# Side-chain swaps in a nanobody against a colicin D immunity domain protein

The target is a colicin D immunity protein domain-containing protein from Betaproteobacteria.

Target sequence: MSNAAVEYGLLLKKFLDGAISVDEFRVTYFDRFKNEGRLNEPLFNLLDELFGDVDSFTTDQELLDENPEFYLDEKGLREKVQNVANRLSVLIYFENSK

Starting nanobody, numbered sequentially along the chain: QGQLVESGGGLVQPGGSLRLSCADAGSLDRVMIMGWYRQAPGKERELVARITYAGGKIYADFVKGRFTISRDNAKSTLYLQMNSLKPEDTAMYYCAKIEYSDFGEREWYWGQGTRVTVSA

This is the structural model for those sequences.
Amino acid sequence: MSNAAVEYGLLLKKFLDGAISVDEFRVTYFDRFKNEGRLNEPLFNLLDELFGDVDSFTTDQELLDENPEFYLDEKGLREKVQNVANRLSVLIYFENSK
Amino acid sequence: QGQLVESGGGLVQPGGSLRLSCADAGSLDRVMIMGWYRQAPGKERELVARITYAGGKIYADFVKGRFTISRDNAKSTLYLQMNSLKPEDTAMYYCAKIEYSDFGEREWYWGQGTRVTVSA
């Protein structure tokens, strides 16, 4: 069952299309993933990676300047989310081709 | 009661190695983000390394391949293997776990720290 994968895909698309703010996205994503039931391992690993990316987002310019390999500004976060969205689409495709 | 306790610090010569450990009296099963931070005298606490539940790792630039973070969720322990230590690595090293509230607020939990001194 990959209903979860489709629902995450819709959330990521809303953020990437600008339909929700970065703050709305962060709160929704954190809440959903931390309360998620058991997911298949490929989906869980992908979403766990994204969880780390969302955690790395900051508006604190000192943090961004001091450790740019870790911290993400909004542009950096959107690039990570786009990458995850692309990979999520692949997972959904494989689920649908059984 | 979840409490983070660091160990493994000490005095070491330049080029030496140390392995830091961080035990949690609770469980790491639902802890998505853990990390090591350090604070040198007169400086602010800074990130050393961060690891996700499934083992995704990110390191601060100054690490340059010298340190390795890992976690054992079943043993409720976080590790930092520190190799090729330099005098500038001298600092108090802190274990941290980050939990997110239902409203997305980040809640930090810190250990007491373990001191690392790198001196000839």

Every structure and outcome here is a computed prediction about the binding interface, not a measurement.

## 1. Tyr53→Arg + Tyr100→Phe

Is the binder with Tyr53→Arg + Tyr100→Phe predicted to bind better or worse than the starting design?

Result: Far worse; predicted binding drops, and the start remains the working design. Binder Tyr53 rests against target Phe44, while binder Tyr100 lies against target Phe30 and Phe51 and hydrogen-bonds to Asp55. The variant cannot be placed reliably on the target. Losing the ring at 53 or the hydroxyl at 100 could each matter.

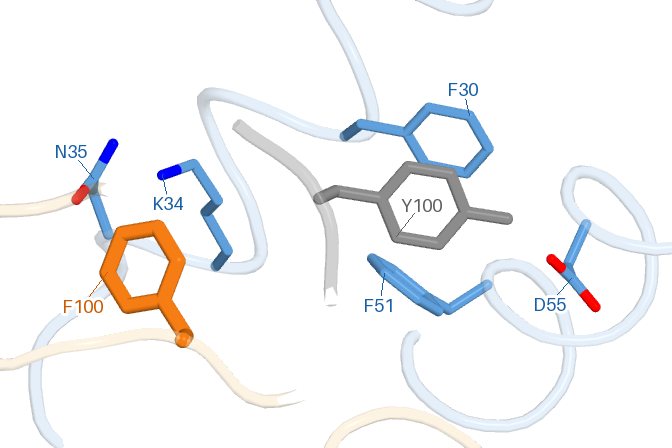
Tyr100→Phe overlaid on the earlier pose, with the old side chain gray, the new one orange, and target Phe30, Lys34, Phe51 and Asp55 blue. Dashes in these pictures mark polar contacts in a single prediction; a bond that most other predictions lack is treated as absent in the text.

## 2. Arg50→Asn

Will the target be bound less tightly in the model after Arg50→Asn?

Result: Yes, predicted binding is far looser. Arg50, in the binder's CDR2, lies against target Phe70, and with asparagine no dependable complex emerges. The shorter side chain may fail to reach that ring, and it gives up a positive charge near an acidic surface.

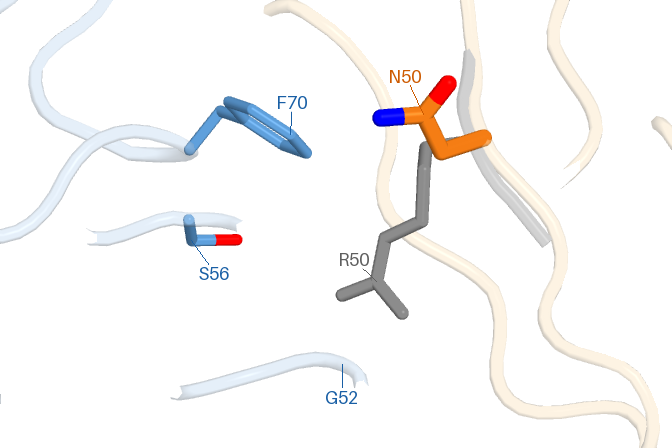
Arg50→Asn overlaid on the earlier pose, with target Gly52, Ser56 and Phe70.

## 3. Tyr100→Arg

Is Tyr100→Arg a favorable change for predicted binding?

Result: No, it is predicted to be highly unfavorable. The binder's CDR3 tyrosine combines contact with target Phe30 and Phe51 and a hydrogen bond to Asp55. With arginine, the binding arrangement is uncertain. Arginine could in principle pair with the aspartate, but it probably replaces the ring poorly.

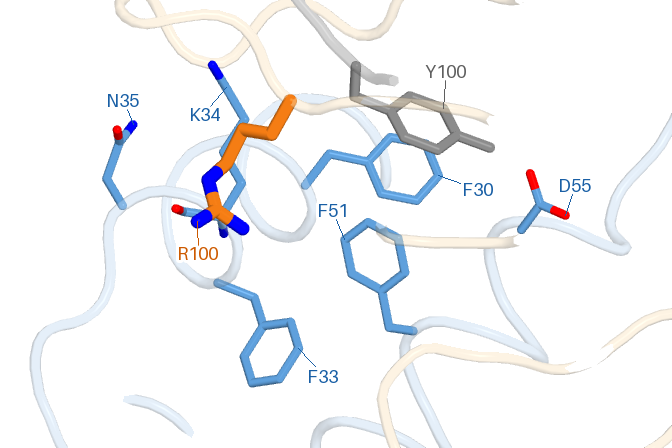
Tyr100→Arg overlaid on the earlier pose, with target Phe30, Phe33, Phe51 and Asp55.

## 4. Ile33→Asp

How does Ile33→Asp change modelled binding?

Result: It severely erodes modelled binding. Ile33, in the binder's CDR1, sits against target Phe51 and Asp55, and the variant finds no reliable fit. A carboxylate likely suits neither neighbor, offering little to the nonpolar ring and repelling the acid.

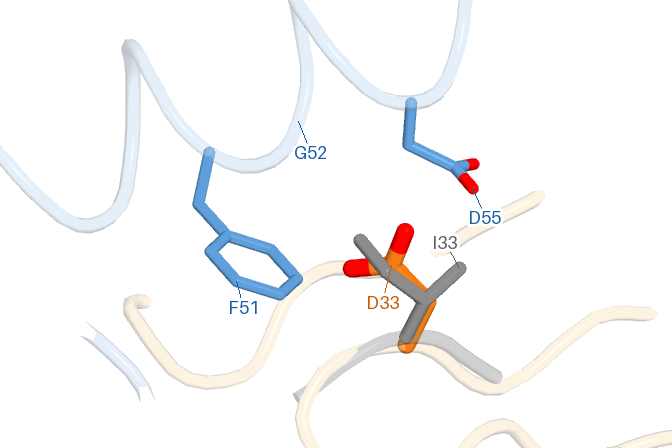
Ile33→Asp overlaid on the earlier pose, with target Phe51, Gly52 and Asp55.

## 5. Gly56→His

Could Gly56→His cost the binder some of its predicted grip?

Result: No, the predicted grip tightens, and His56 joins the working design. Glycine at this CDR2 position makes no lasting contact. Histidine reaches a target helix, settling against Asn45 and Glu49 and hydrogen-bonding to Asp48. Its compact, polar ring appears well matched to this polar patch.

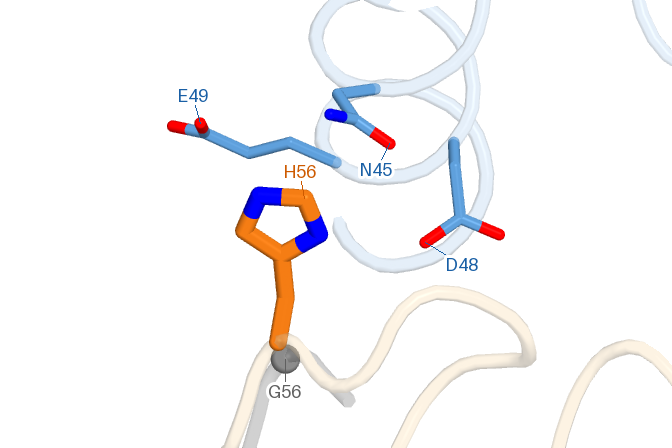
Gly56→His with target Asn45, Asp48 and Glu49.

## 6. His56→Trp

What is the expected affinity change for His56→Trp?

Result: A large decrease is expected, so His56 stays. Histidine fits against target Asn45 and Glu49 while bonding to Asp48, whereas tryptophan leaves the binder's placement in doubt. The larger, greasier ring may crowd the site or miss that hydrogen bond.

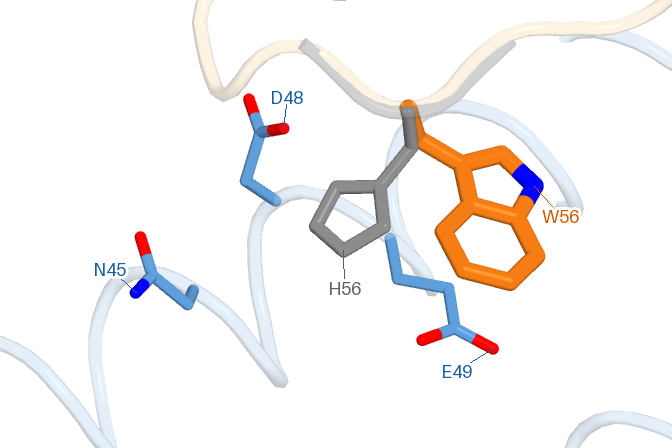
His56→Trp overlaid on the earlier pose, with target Asn45, Asp48 and Glu49.

## 7. Ile33→Tyr + Arg50→Asn

Is Ile33→Tyr + Arg50→Asn predicted to bind better or worse than the working design?

Result: Far worse; predicted binding drops. Binder Ile33 touches target Phe51 and Asp55, and binder Arg50 meets target Phe70 and hydrogen-bonds to the Gly52 backbone. The variant yields no trustworthy complex. Arg50→Asn is already very damaging alone in variant 2, so this says little about tyrosine at 33.

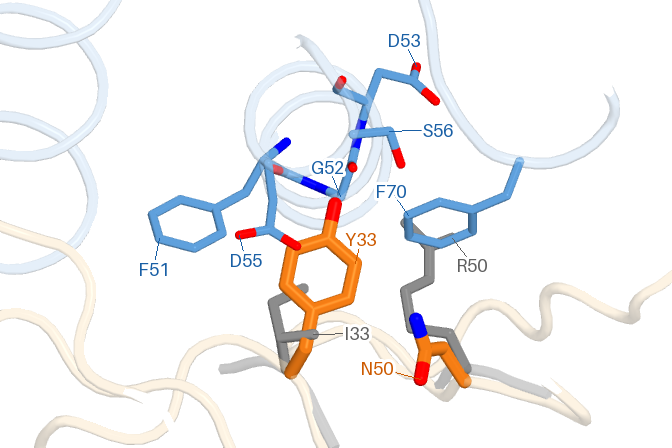
Ile33→Tyr + Arg50→Asn overlaid on the earlier pose, with target Phe51, Gly52, Asp55 and Phe70.

## 8. Ile33→Asn + Ala54→His

Will the modelled hold on the target be looser after Ile33→Asn + Ala54→His?

Result: Yes, far looser in the prediction. Binder Ile33 contacts target Phe51, while binder Ala54 tucks against target Phe44 and Asp48, bonding to the latter through its backbone. The new contacts cannot be read with confidence. Added polarity at 33, added bulk at 54, or both may be responsible.

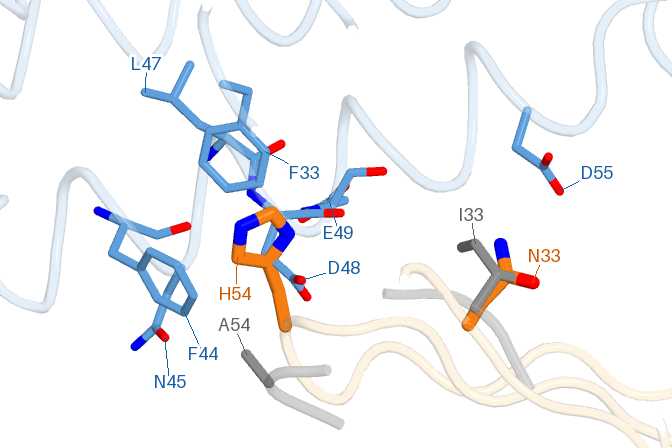
Ile33→Asn + Ala54→His overlaid on the earlier pose, with target Phe44, Asn45, Asp48 and Asp55.

## 9. Ile98→His + Arg106→Asn

Would Ile98→His + Arg106→Asn be favorable for computed binding?

Result: No, it is computed to be strongly unfavorable. In the binder's CDR3, Ile98 only grazes target Asp55, whereas Arg106 forms a salt bridge with it and hydrogen-bonds to its backbone. The variant has no convincing placement. Losing the arginine is a plausible cause, but the histidine may contribute.

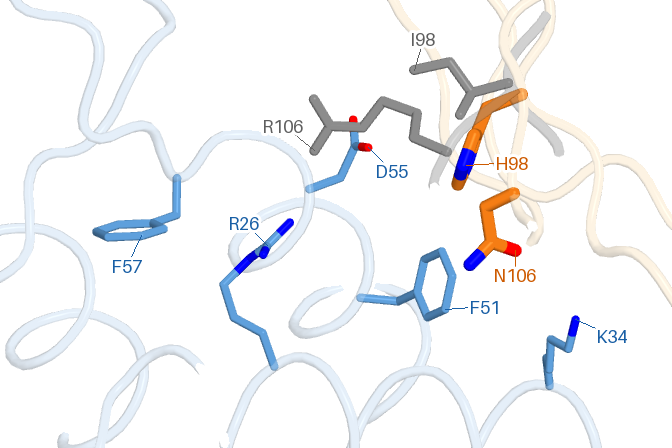
Ile98→His + Arg106→Asn overlaid on the earlier pose, with target Arg26, Phe51 and Asp55.

## 10. Arg106→Gln

What does Arg106→Gln do to predicted binding?

Result: It erodes predicted binding, so binder Arg106 stays. Glutamine still hydrogen-bonds to target Asp55 but cannot form the salt bridge. The swap also removes a positive charge close to target Arg26, suggesting that the bridge is worth more than that repulsion costs.

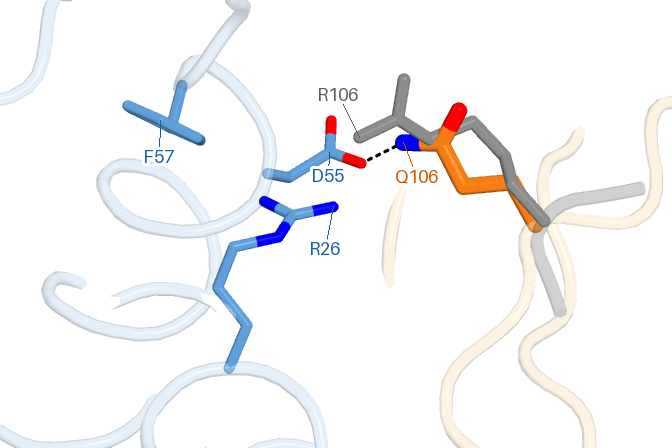
Arg106→Gln with target Arg26, Asp55 and Phe57.

## 11. Tyr100→Glu

Could Tyr100→Glu loosen the binder's modelled grip?

Result: Yes, the modelled grip loosens greatly. Tyrosine lies among target Phe30, Phe51 and Asp55, and no reliable arrangement is found with glutamate. The likely trouble is losing the aromatic ring while bringing a negative charge toward the aspartate.

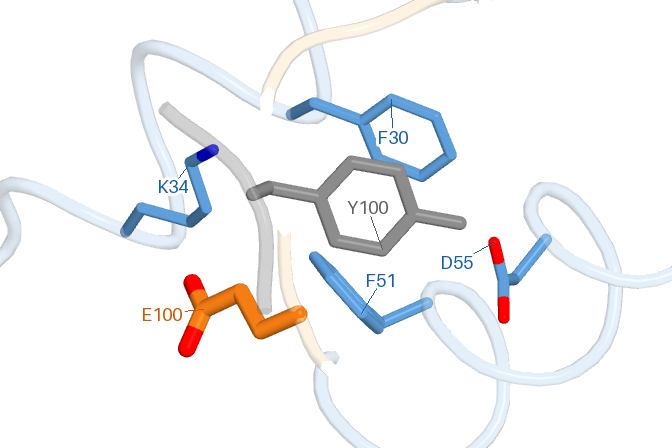
Tyr100→Glu with target Phe30, Lys34, Phe51 and Asp55.

## 12. Ile58→Lys

What affinity change is expected for Ile58→Lys?

Result: A large increase is expected, and Lys58 enters the working design. Isoleucine at this CDR2 position simply leans on target Phe70. Lysine keeps that contact, hydrogen-bonds to the same residue's backbone and forms a salt bridge with target Asp53. Its hydrocarbon stem seems to do isoleucine's job while its charged tip adds polar partners. The backbone of binder Asp61 also gains a hydrogen bond to target Asn67.

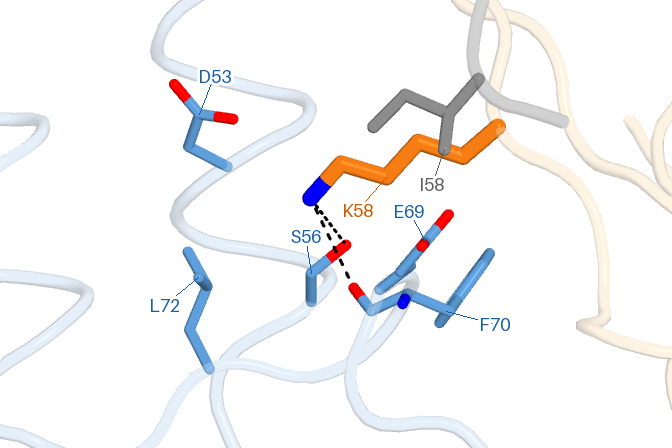
Ile58→Lys with target Asp53, Ser56, Glu69 and Phe70.

## 13. Ala54→Thr + Phe103→Tyr

Does Ala54→Thr + Phe103→Tyr make predicted binding better or worse than the working design's?

Result: Neither; predicted binding is about the same, and the swaps are not kept. Binder Thr54 retains alanine's backbone bond to target Asp48 and adds hydrogen bonds to Asn45 and Asp48. Binder His56 also gains one to target Asn45, while either ring at binder position 103 only brushes target Val27. The contacts do not explain the lack of gain.

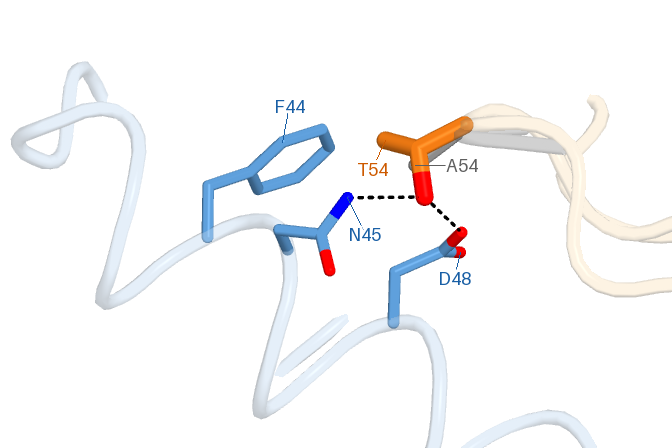
Ala54→Thr with target Phe44, Asn45 and Asp48.

## 14. Thr52→Tyr

Is the target predicted to be bound less tightly after Thr52→Tyr?

Result: Yes, less tightly in the model, so binder Thr52 stays. This CDR2 threonine hydrogen-bonds to target Asp48. Tyrosine instead lies along target Phe51 and Gly52 and bonds to Asp55. Binder Lys58 gains a bond to the target's Gly52 backbone, but binder His56 loses its bond to target Asp48. The new contacts apparently do not repay those losses.

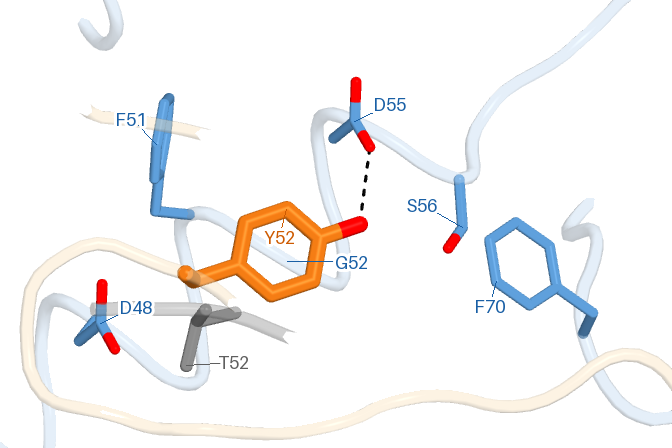
Thr52→Tyr with target Asp48, Phe51, Gly52 and Asp55.

## 15. Ser101→Leu + Phe103→Gly

Is Ser101→Leu + Phe103→Gly a favorable change for modelled binding?

Result: Yes, it is predicted to be favorable, and both CDR3 swaps join the working design. Binder Phe103 hardly reaches target Val27, whereas glycine makes a backbone hydrogen bond to target Asp31. Binder Leu101, like the serine, only skims the target. Elsewhere, binder His56 gains contact with target Asn45, and binder Ile33 loses contact with target Asp55. Glycine may let the loop settle closer, though neither swap is tested alone.

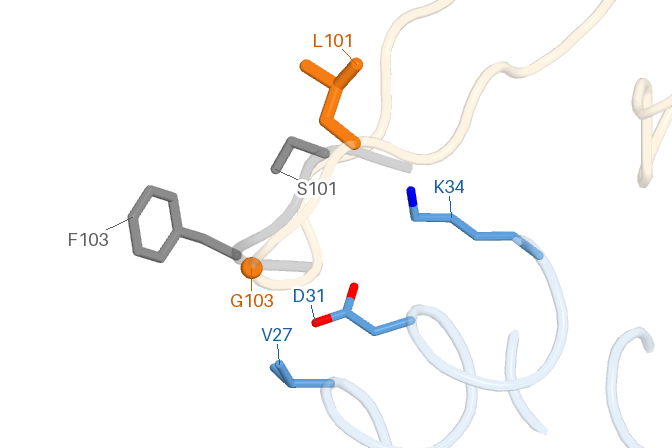
Ser101→Leu + Phe103→Gly with target Val27, Asp31 and Lys34.

## 16. Gly104→Thr + Arg106→Thr

How does Gly104→Thr + Arg106→Thr alter computed binding?

Result: It erodes computed binding, and neither swap is kept. Binder Thr104 turns glycine's glancing contacts into a firmer one with target Val27, but binder Thr106 loses arginine's hold on target Asp55. Other contacts shift: binder Arg50, for example, leaves target Gly52 and forms a salt bridge with Asp55. As in variant 10, losing Arg106 probably hurts, although Thr104 may share the blame.

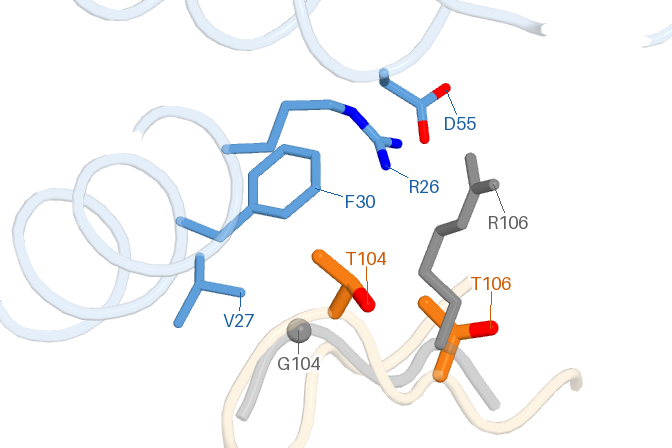
Gly104→Thr + Arg106→Thr with target Arg26, Val27, Phe30 and Asp55.

## 17. Thr52→Arg + Asp102→Lys

Could Thr52→Arg + Asp102→Lys cost the binder some predicted grip?

Result: Yes, the predicted grip loosens sharply, and the working design is unchanged. Binder Arg52 trades threonine's hydrogen bond to target Asp48 for a salt bridge, while binder Lys102 gives up aspartate's bridge to target Lys34. Among other shifts, binder Met32 loses contact with target Phe33 and Phe51. Crowding at 52 or the charge reversal at 102 may unsettle the interface, but their effects cannot be separated.

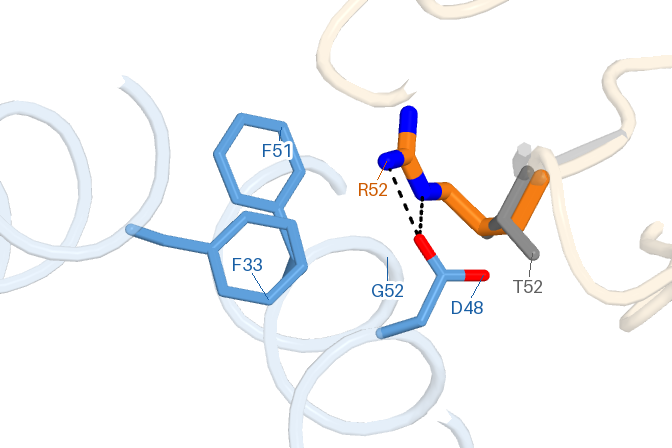
Thr52→Arg with target Phe33, Asp48, Phe51 and Gly52.

## The final design

The best design is variant 15, which carries Gly56→His + Ile58→Lys + Ser101→Leu + Phe103→Gly and is predicted to bind far better than the start, with a confidently modelled interface.

Final sequence: QGQLVESGGGLVQPGGSLRLSCADAGSLDRVMIMGWYRQAPGKERELVARITYAGHKKYADFVKGRFTISRDNAKSTLYLQMNSLKPEDTAMYYCAKIEYLDGGEREWYWGQGTRVTVSA

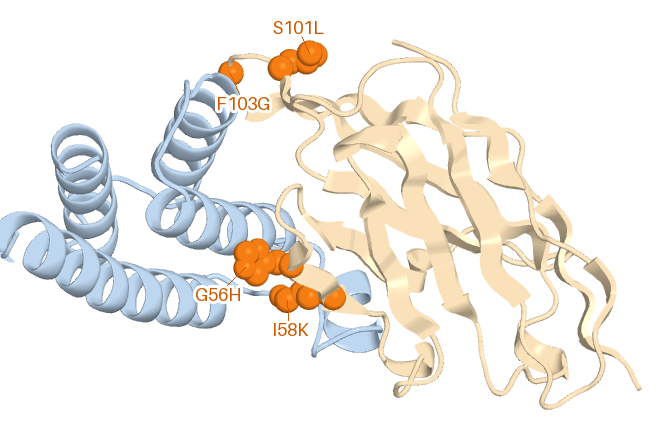
The final complex, with the target pale blue, the binder pale orange and side chains that differ from the start as orange spheres.

## What this target wants from a binder

The predictions favor a binder that covers the target's exposed phenylalanines while giving the nearby aspartates polar or positive partners. On the binder, that means tyrosine at 100 against target Phe30, Phe51 and Asp55, nonpolar Met32 and Ile33 against target Phe51, and the long Arg50 against target Phe70.

Among charged pairs, they favor binder Lys58 with target Asp53 and binder Arg106 with target Asp55. Binder Asp102 with target Lys34 also looks useful, though it is never tested alone. Around target Asp48, they favor a compact hydrogen-bonding threonine at binder position 52, alanine or threonine at 54, and histidine at 56, with binder Tyr53 covering target Phe44. Binder Leu101 and Gly103 are favored as a pair.

The predictions disfavor an acid at binder position 33, a charged replacement at 100, shorter neutral side chains at 50 or 106, bulk at 52 and tryptophan at 56. New contacts alone do not ensure a predicted gain, especially when they displace existing bonds to target Asp48 or Asp55.